# A nanobody against a mycobacterial VOC domain-containing protein

The target is a VOC domain-containing protein from Mycobacteriaceae.

Target sequence: MAIELLAPNVEIGLVTTNLKPMVEFYENFLGLPFQGDLDFPGGTMRRYGLGSNVLKLVTLDEPPAAGAVAGGGPAAAGIRYFTIVVANVTATAEQVKAAGYDVAQELAEFAPVPGMGWMFVADPDGNWVELVGPLG

Starting nanobody, numbered sequentially along its chain: DVQLVESGGGLVQAGGSLGLSCAASGTSIINQPMGWYRQAPGKQREMVATSAYDVFTNYADSAKGRFTISRDNAKNTVYLQMNSLKPEDTAVYYCNYIVKSPTGPYREYWGQGTQVTVSS

Predicted complex (target, then binder):
């Protein structure tokens, strides 16, 4: 018997010791709608909307002993990336480069679906974000 | 084990309509690249329509305006509605399902095909 889900959505927490650049990436560059800062015992979360989902940048009063593991799936097991669909991935790729962010996987067309582009960008902590969208 | 089963083919007169279904099992179709292809006797298999992420929809020039790809996630099924059929549309129609790896390589799954015959 499977668990009965109440709401079909997910919230993702990114723990960071590098909040200002992470805010610049998720709020200013990706344009995720800011929803609020919430304090909790041991830290603070900064919440962003992603449709019915929420991305949280989490800062802890006692920082974790280890930092984020860069390099996506090839580098380590665990949650290694997530996918965001953008309106024009060719333009987005140019914006990534102009902003100086790390292109973890260069923009390519997914041949079986003409016009579908995909790429990976690393956020300031090295977490991979897949960007998918029309090539323009 | 991914399996795709096409249905809905048959004989139809020119100008008529036909709806094809592709029922998937062993996987979910949500967001996944899927498509309809066809192969006429003596010809290579060609793309008819593709769909991915509910935002990518492509049609071959020969299908534009006449054919519509759609999906019903609850029934785990992809459809091809074919209107204004022509004898040139006569072919075996195949559904496919594509698994894209994070690094670009992909794997394709194909159904057995369903025959569509359009008479003059």
């Amino acid at each position: 018997m499977a668990i009965e889900l109440l709401a079909p959505n997910v919230e993702i927490g990114l723990v960071t010791t590098n909040l200002k650049p992470m805010v610049e990436f998720y709020e200013n560059f990706l344009g995720l709608p800011f929803q609020g800062d919430l304090d909790f015992p041991g830290g603070t979360m900064r919440r962003y909307g992603l449709g019915s989902n929420v991305l949280k940048l989490v800062t802890l009063d006692e920082p974790p002993a280890a930092g984020a593991v860069a390099g996506g799936g090839p580098a380590a097991a665990g949650i290694r990336y997530f996918t965001i669909v953008v309106a024009n991935v060719t333009a987005t790729a140019e914006q990534v480069k102009a902003a100086g962010y790390d292109v973890a996987q260069e923009l390519a067309e997914f041949a079986p679906v003409p016009g579908m582009g995909w790429m990976f960008v690393a956020d300031p902590d090295g977490n991979w974000v897949e960007l998918v969208g029309p090539l323009g | 084990d991914v399996q795709l089963v096409e249905s809905g083919g048959g004989l139809v007169q020119a100008g008529g309509s036909l709806g094809l279904s592709c029922a998937a099992s062993g996987t979910s179709i949500i967001n996944q690249p899927m498509g309809w292809y066809r192969q006429a006797p003596g010809k290579q298999r060609e793309m008819v329509a593709t769909s991915a992420y509910d935002v990518f929809t492509n049609y071959a020039d020969s299908a534009k305006g006449r054919f519509t790809i759609s999906r019903d996630n609850a029934k785990n099924t992809v459809y091809l509605q074919m209107n204004s059929l022509k004898p040139e549309d006569t072919a075996v129609y195949y559904c496919n399902y594509i698994v894209k790896s994070p690094t670009g390589p992909y794997r394709e799954y194909w159904g057995q095909g369903t025959q569509v015959t359009v008479s003059s």

All structures and changes in binding described here are computed predictions, not measurements.

## CDR2 and the target loop around Pro114

Step 1 makes Thr50Met + Asn58Ser in the binder's CDR2. Thr50 only grazes target Pro112, Val113 and Pro114, while Asn58 rests against Pro114 and hydrogen-bonds to its backbone. The predicted effect on affinity is beneficial, and this design becomes the template, the best so far, on which further edits are made.

Met50 now packs against target Val113, Ser58 keeps the hydrogen bond, and the binder's framework Met47 takes over the packing against Pro114. Binder Ala52 and Phe56 give up some contacts. Methionine probably covers this nonpolar loop better than threonine, but neither edit is tested alone.

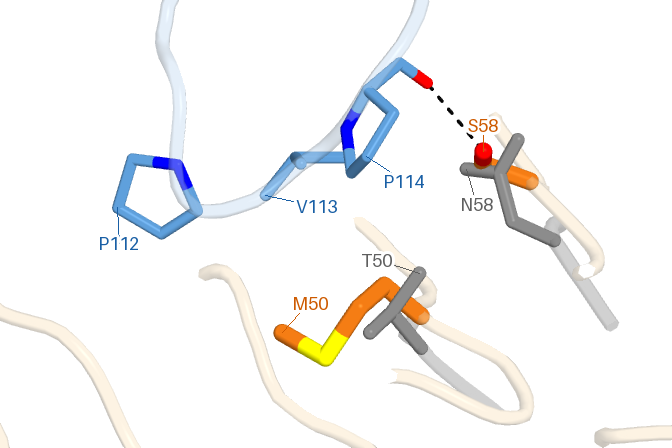
Thr50Met + Asn58Ser beside target Pro112, Val113 and Pro114, with old side chains gray, new ones orange and target residues blue. Each close-up shows one of several predicted models, with close polar atoms joined by dashes; some don't hold up in repeat predictions, and the text doesn't count them.

Step 2 is Phe56Val + Ser58Asn + Gly104Met. Phe56 lies against target Val113, Gly115, Met116 and Pro134, Ser58 bonds to Pro114, and Gly104 in CDR3 brushes target Phe110 and Trp118. I read the prediction as a large loss for binding, so the template stays. The variant cannot be placed reliably on the target. Since the starting design tolerates Asn58, suspicion falls on the lost ring at 56 or the added bulk at 104.

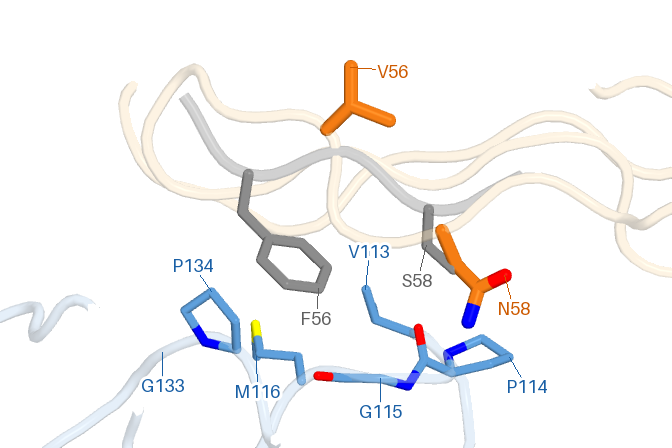
Phe56Val + Ser58Asn laid onto the template's pose, near target Val113, Pro114, Met116 and Pro134.

## CDR3 and CDR2 along the target strands

Step 3 tries Thr103Arg + Glu108Gln in CDR3, where Thr103 skims target Trp118 and Glu108 skims target Pro112. The pair is expected to leave binding about as it is, and is not kept. Arg103 reaches target Trp128, while Gln108 remains marginal. A new contact need not bring a net gain.

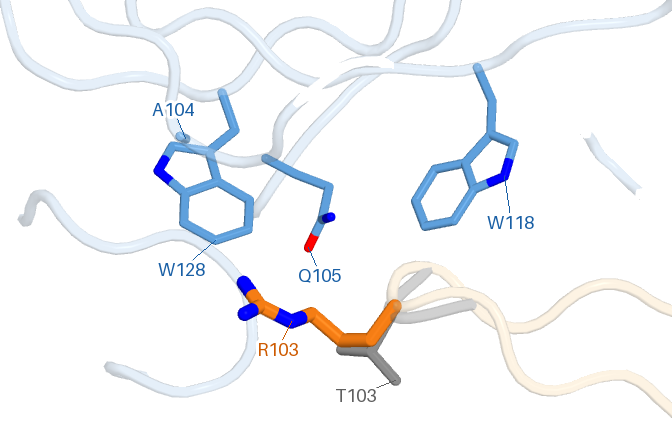
Thr103Arg near target Gln105, Trp118 and Trp128.

Step 4 is Ala52Met + Thr103Arg + Glu108Gln, the same pair with an edit at CDR2's Ala52, which hardly reaches target Met116. The computed effect on affinity is beneficial, and all three edits enter the template.

Met52 packs against target Met116, Arg103 now meets target Pro74, and Gln108 stays peripheral. Comparison with step 3 points to Ala52Met, at least in this background. Its longer nonpolar side chain plausibly fills space that alanine leaves empty.

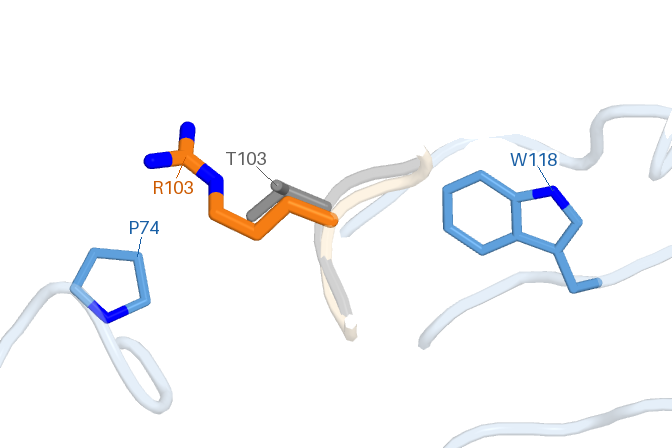
Thr103Arg with target Pro74 and Trp118.

## CDR1 and CDR3 around target Phe110

Step 5 makes Pro33Leu + Met50Gln. Pro33 in CDR1 sits against target Phe110 and Val113, and Met50 also touches Val113. As I see the prediction, this is a large loss for binding, and the edits are dropped. No trustworthy complex emerges. Leucine may not fit where the compact proline does, or glutamine may be too polar for the valine surface.

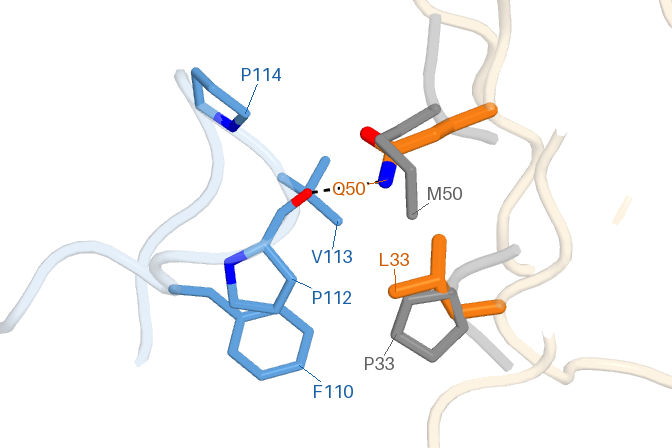
Pro33Leu + Met50Gln with target Phe110, Pro112, Val113 and Pro114.

Step 6 combines Pro33Ile + Lys100Gln + Tyr106Asp. All three old residues touch target Phe110. In CDR3, Lys100 also lies along target Trp118 and forms a salt bridge with Glu130, while Tyr106 covers target Pro112. The edits are expected to weaken binding greatly, and the template stands. The binding geometry is too uncertain to read. Removing a positive charge and replacing an aromatic ring with a carboxylate could both be costly, as could losing the proline.

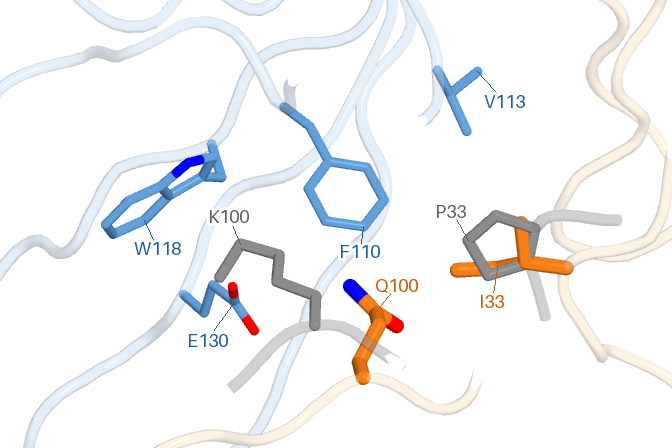
Pro33Ile + Lys100Gln with target Phe110, Val113, Trp118 and Glu130.

## The CDR2 aromatics and the salt bridge

Step 7 is Tyr53Phe + Lys100Pro + Pro102Ala. Tyr53 in CDR2 rests on target Val85 and Val132, Lys100 pairs with target Glu130, and Pro102 in CDR3 meets target Tyr81. The modelled effect on affinity is detrimental, so nothing carries forward.

Phe53 keeps both valine contacts and adds target Met116, and Ala102 touches target Phe120 instead of Tyr81. Pro100 retains target Phe110 but loses Trp118 and the salt bridge. The missing charge is a likely cause, though proline also constrains the backbone.

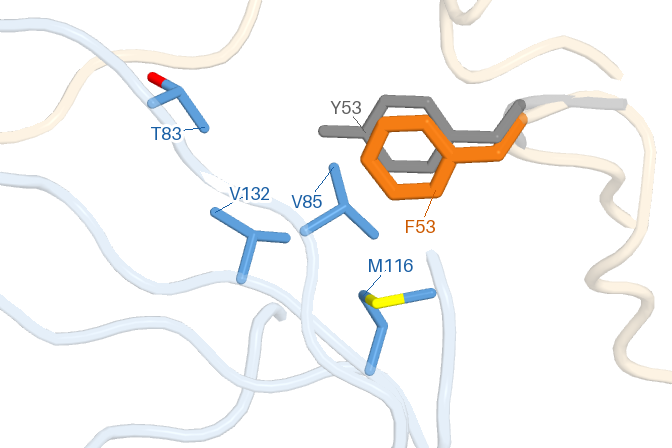
Tyr53Phe with target Val85, Met116 and Val132.

Step 8 makes Phe56Arg + Tyr106Trp. Phe56 covers the target patch around Met116 and Pro134, and Tyr106 covers target Phe110 and Pro112. I take this as a large predicted loss for binding, and the pair is discarded. Without a dependable pose, the reason is a guess: arginine brings charge to a nonpolar patch, and tryptophan may be too bulky.

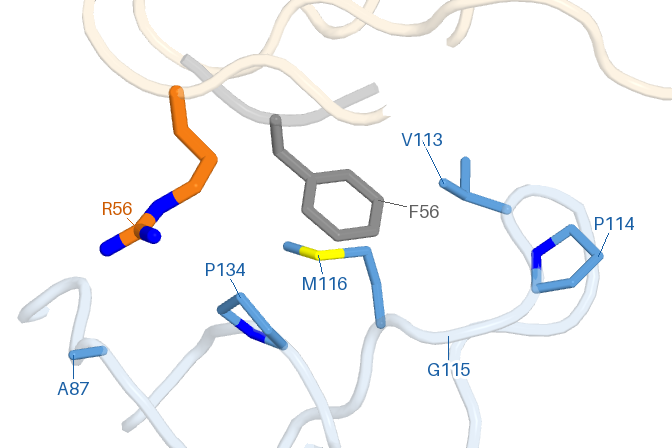
Phe56Arg with target Val113, Gly115, Met116 and Pro134.

Step 9 tries Tyr53Trp + Lys100Ile + Arg103Phe. Tyr53 touches the target's Val85 and Val132, Lys100 its Phe110, Trp118 and Glu130, and Arg103 its Pro74. The combination is expected to weaken binding and is set aside.

Trp53 and Phe103 keep the old contacts and add target Met116 and Gly73, respectively. Binder Tyr37 gains a hydrogen bond to the target's Pro112 backbone, while binder Pro33 leaves Phe110. Ile100 preserves the packing but cannot pair with Glu130, which again suggests that the charge matters.

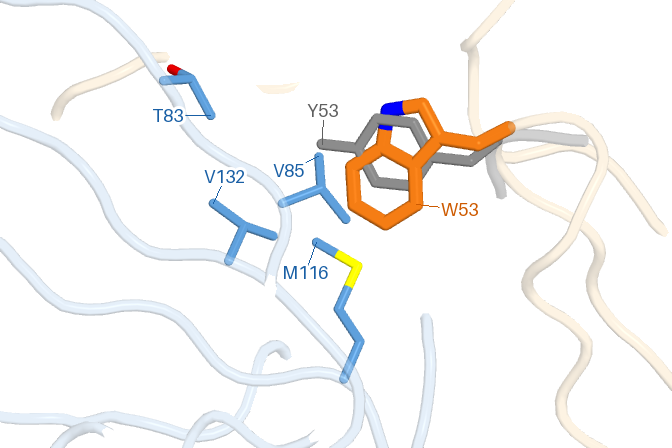
Tyr53Trp with target Val85, Met116 and Val132.

## CDR3 and the edge of CDR1

Step 10 is Ile98Val + Ser101Gly + Pro105Ser, all in CDR3. Ile98 lies against target Phe110 and Pro112, and the other two make no lasting contact. The predicted effect on affinity is beneficial, and this becomes the template.

Val98 keeps both contacts, Gly101 stays free, and Ser105 grazes target Phe110. Binder Arg103 settles against target Trp118 and Phe120, and binder Tyr37 bonds to the Pro112 backbone. Meanwhile binder Pro33 loses Phe110, and binder Lys100 loses Trp118. A more flexible loop may seat itself better, but no single edit can be credited.

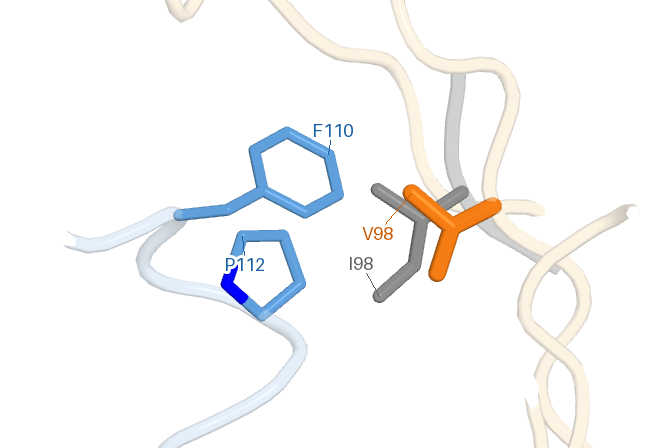
Ile98Val with target Phe110 and Pro112.

Step 11 makes Gln32Glu at a CDR1 position with no persistent target contact. I read the prediction as a non-event for binding, and the template keeps Gln32. Glutamate finds no partner either, so its charge probably just faces solvent.

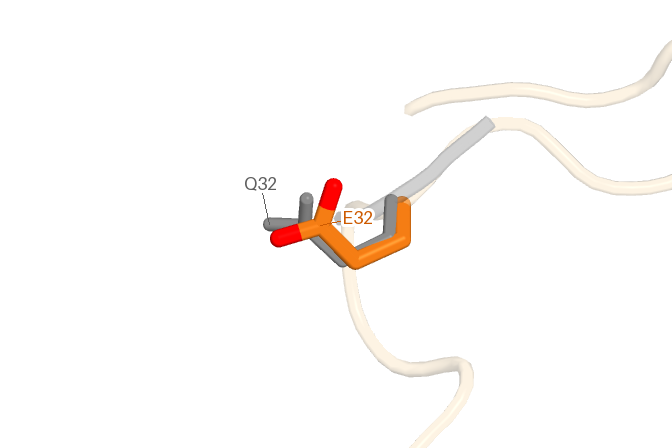
Gln32Glu, with no target residue close enough to draw.

## The target surface around Met116 and Trp118

Step 12 combines Tyr53Phe + Lys100Arg + Gly104Thr. Tyr53 now touches target Val85, Met116 and Val132. Lys100 meets target Phe110, Val132 and Glu130, and Gly104 brushes target Phe110 and Trp118. The edits are expected to leave binding much the same and are not adopted.

Phe53 holds the same contacts, Arg100 keeps the salt bridge, and Thr104 takes over target Trp118 and Phe120 from binder Arg103. Further packing by binder Pro33, Met52 and Tyr106 brings no evident benefit. Keeping the ring and the charge seems to preserve what matters.

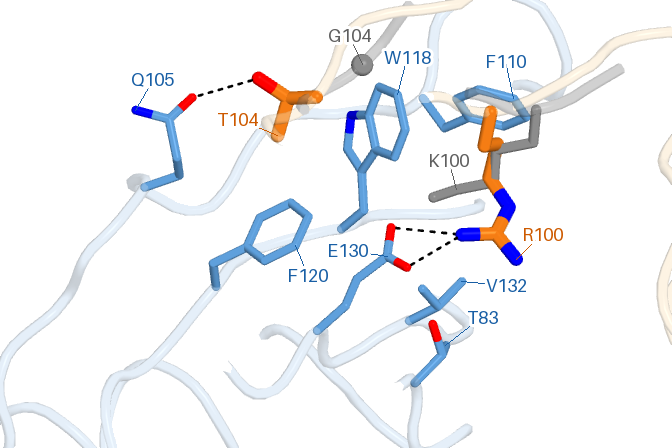
Lys100Arg + Gly104Thr with target Phe110, Trp118, Phe120 and Glu130.

Step 13 is Tyr53Thr alone, replacing the ring that lies on target Val85, Met116 and Val132. The computed effect on affinity is detrimental, so Tyr53 stays. Thr53 makes no stable contact, and binder Phe56 slips from target Val113 and Gly115 toward Gly133. Threonine appears too short to span this hydrophobic surface.

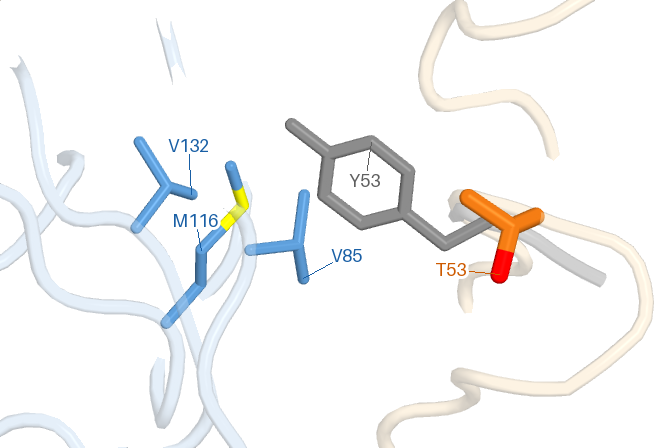
Tyr53Thr with target Val85, Met116 and Val132.

Step 14 restores starting residues with Met50Thr + Met52Ala + Gly101Ser. Met50 touches target Val113, Met52 touches target Met116, and Gly101 has no steady partner. I see a large predicted loss for binding, and the template is unchanged.

Thr50 still meets Val113 and Ser101 remains free, but Ala52 only skims Val113 and Met116. Binder Arg103 also leaves target Trp118 and Phe120. Thinner CDR2 packing and a shifted CDR3 may both contribute.

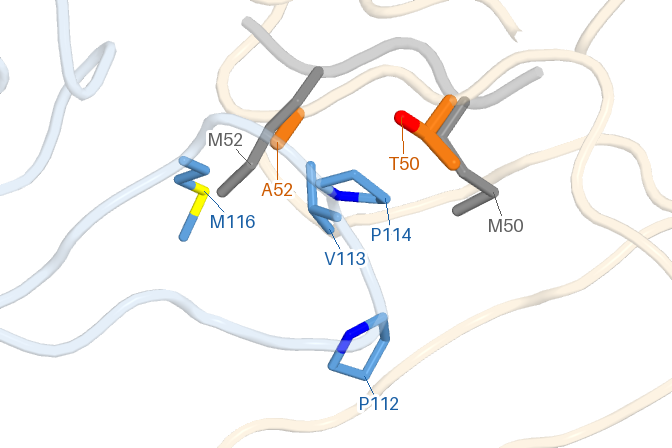
Met50Thr + Met52Ala with target Pro112, Val113, Pro114 and Met116.

## The neighbours of binder Lys100

Step 15 makes Pro102Ile, where proline rests on target Tyr81. The edit is expected to leave binding about as it is, and proline is retained. Isoleucine touches the same ring, suggesting that either nonpolar side chain serves.

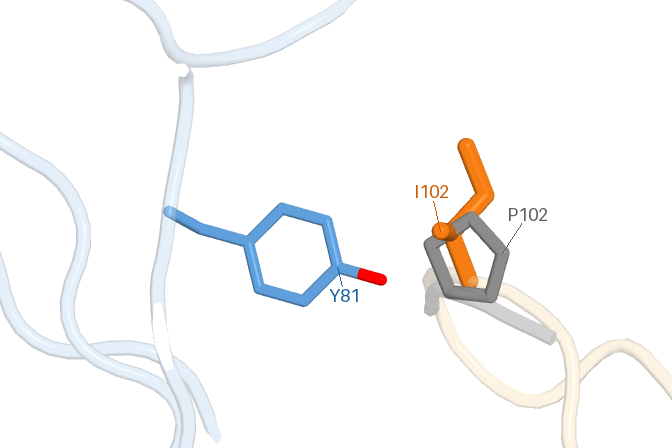
Pro102Ile with target Tyr81.

Step 16 is Val99Leu, at a CDR3 residue without sustained target contact. The modelled effect on affinity is beneficial, and Leu99 joins the template. Leucine also stays clear of the target, although binder Met52 gains contact with target Val113. The effect may be indirect, and the contacts do not really explain it.

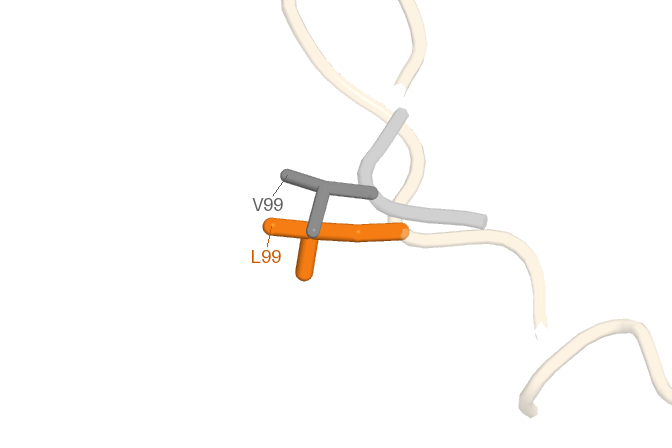
Val99Leu, with no target residue near enough to draw.

## Binder position 56 and target Pro134

Step 17 tries Phe56His + Gly104Leu. Phe56 spans target Val113, Gly115, Met116 and Pro134, while Gly104 lightly touches target Phe110 and Trp118. To my eye the prediction is a large loss for binding, and neither edit is kept.

His56 holds only Met116 and Pro134. Leu104 reaches Trp118, but binder Arg103 loses target Gln105, Trp118 and Phe120. The smaller, more polar ring may cover its patch poorly, and leucine may crowd out the arginine.

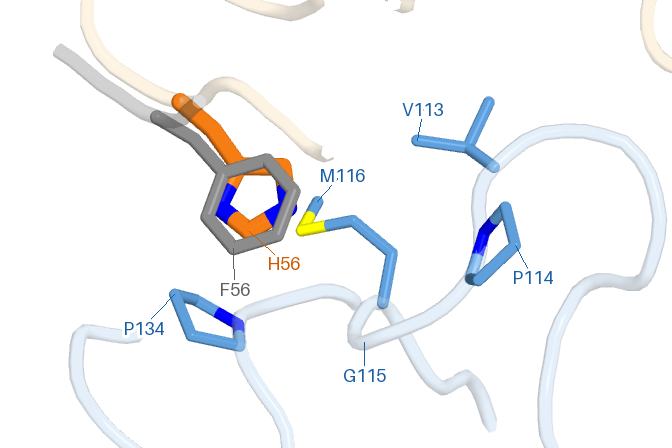
Phe56His with target Val113, Gly115, Met116 and Pro134.

Step 18 makes Phe56Tyr + Lys100Arg. Phe56 covers that same patch, and Lys100 meets target Phe110, Val132 and Glu130. The pair is expected to weaken binding, so the template stays.

Tyr56 loses target Val113 and Gly115, while Arg100 keeps the salt bridge but leaves Val132. Because arginine is tolerated among the edits of step 12, the added hydroxyl at 56 is the likelier cause.

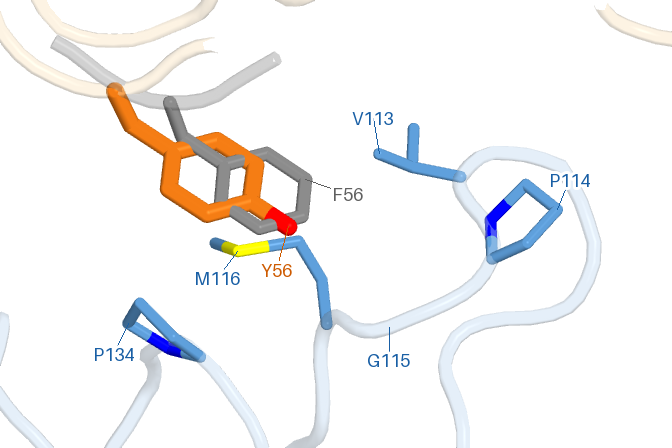
Phe56Tyr with target Val113, Gly115, Met116 and Pro134.

## The whole interface

The best design is the template from step 16, predicted to bind far better than the start, with a confidently modelled interface. It carries Thr50Met + Ala52Met + Asn58Ser + Ile98Val + Val99Leu + Ser101Gly + Thr103Arg + Pro105Ser + Glu108Gln.

Final sequence: DVQLVESGGGLVQAGGSLGLSCAASGTSIINQPMGWYRQAPGKQREMVAMSMYDVFTSYADSAKGRFTISRDNAKNTVYLQMNSLKPEDTAVYYCNYVLKGPRGSYRQYWGQGTQVTVSS

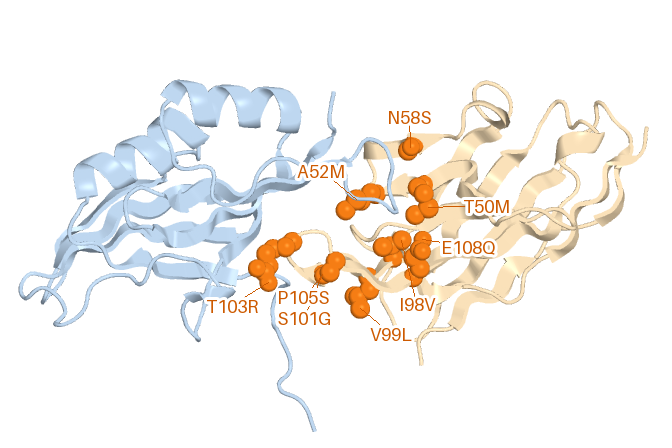
The final complex, with the target pale blue, the binder pale orange and side chains that differ from the start as orange spheres.

In CDR2, the predictions favor nonpolar coverage of target Val85, Val113, Met116, Val132 and Pro134. That means methionines at binder positions 50 and 52, an aromatic ring at 53 and phenylalanine at 56, with Ser58 hydrogen-bonding to the target's Pro114 backbone.

In CDR3, they favor a positive side chain at 100 for target Glu130, with Val98 and Tyr106 against target Phe110 and Pro112, and a nonpolar residue at 102 for target Tyr81. The preferred loop includes Leu99, Gly101 and Ser105, and leaves Arg103 room to lie on target Trp118 and Phe120.

The predictions argue against shrinking binder positions 52 or 53, removing the charge at 100, or replacing Phe56. Replacing Pro33 or Tyr106 and placing a large side chain at 104 also look risky. Except at 52 and 53, these cautions rest on combined edits, so each position's share remains uncertain.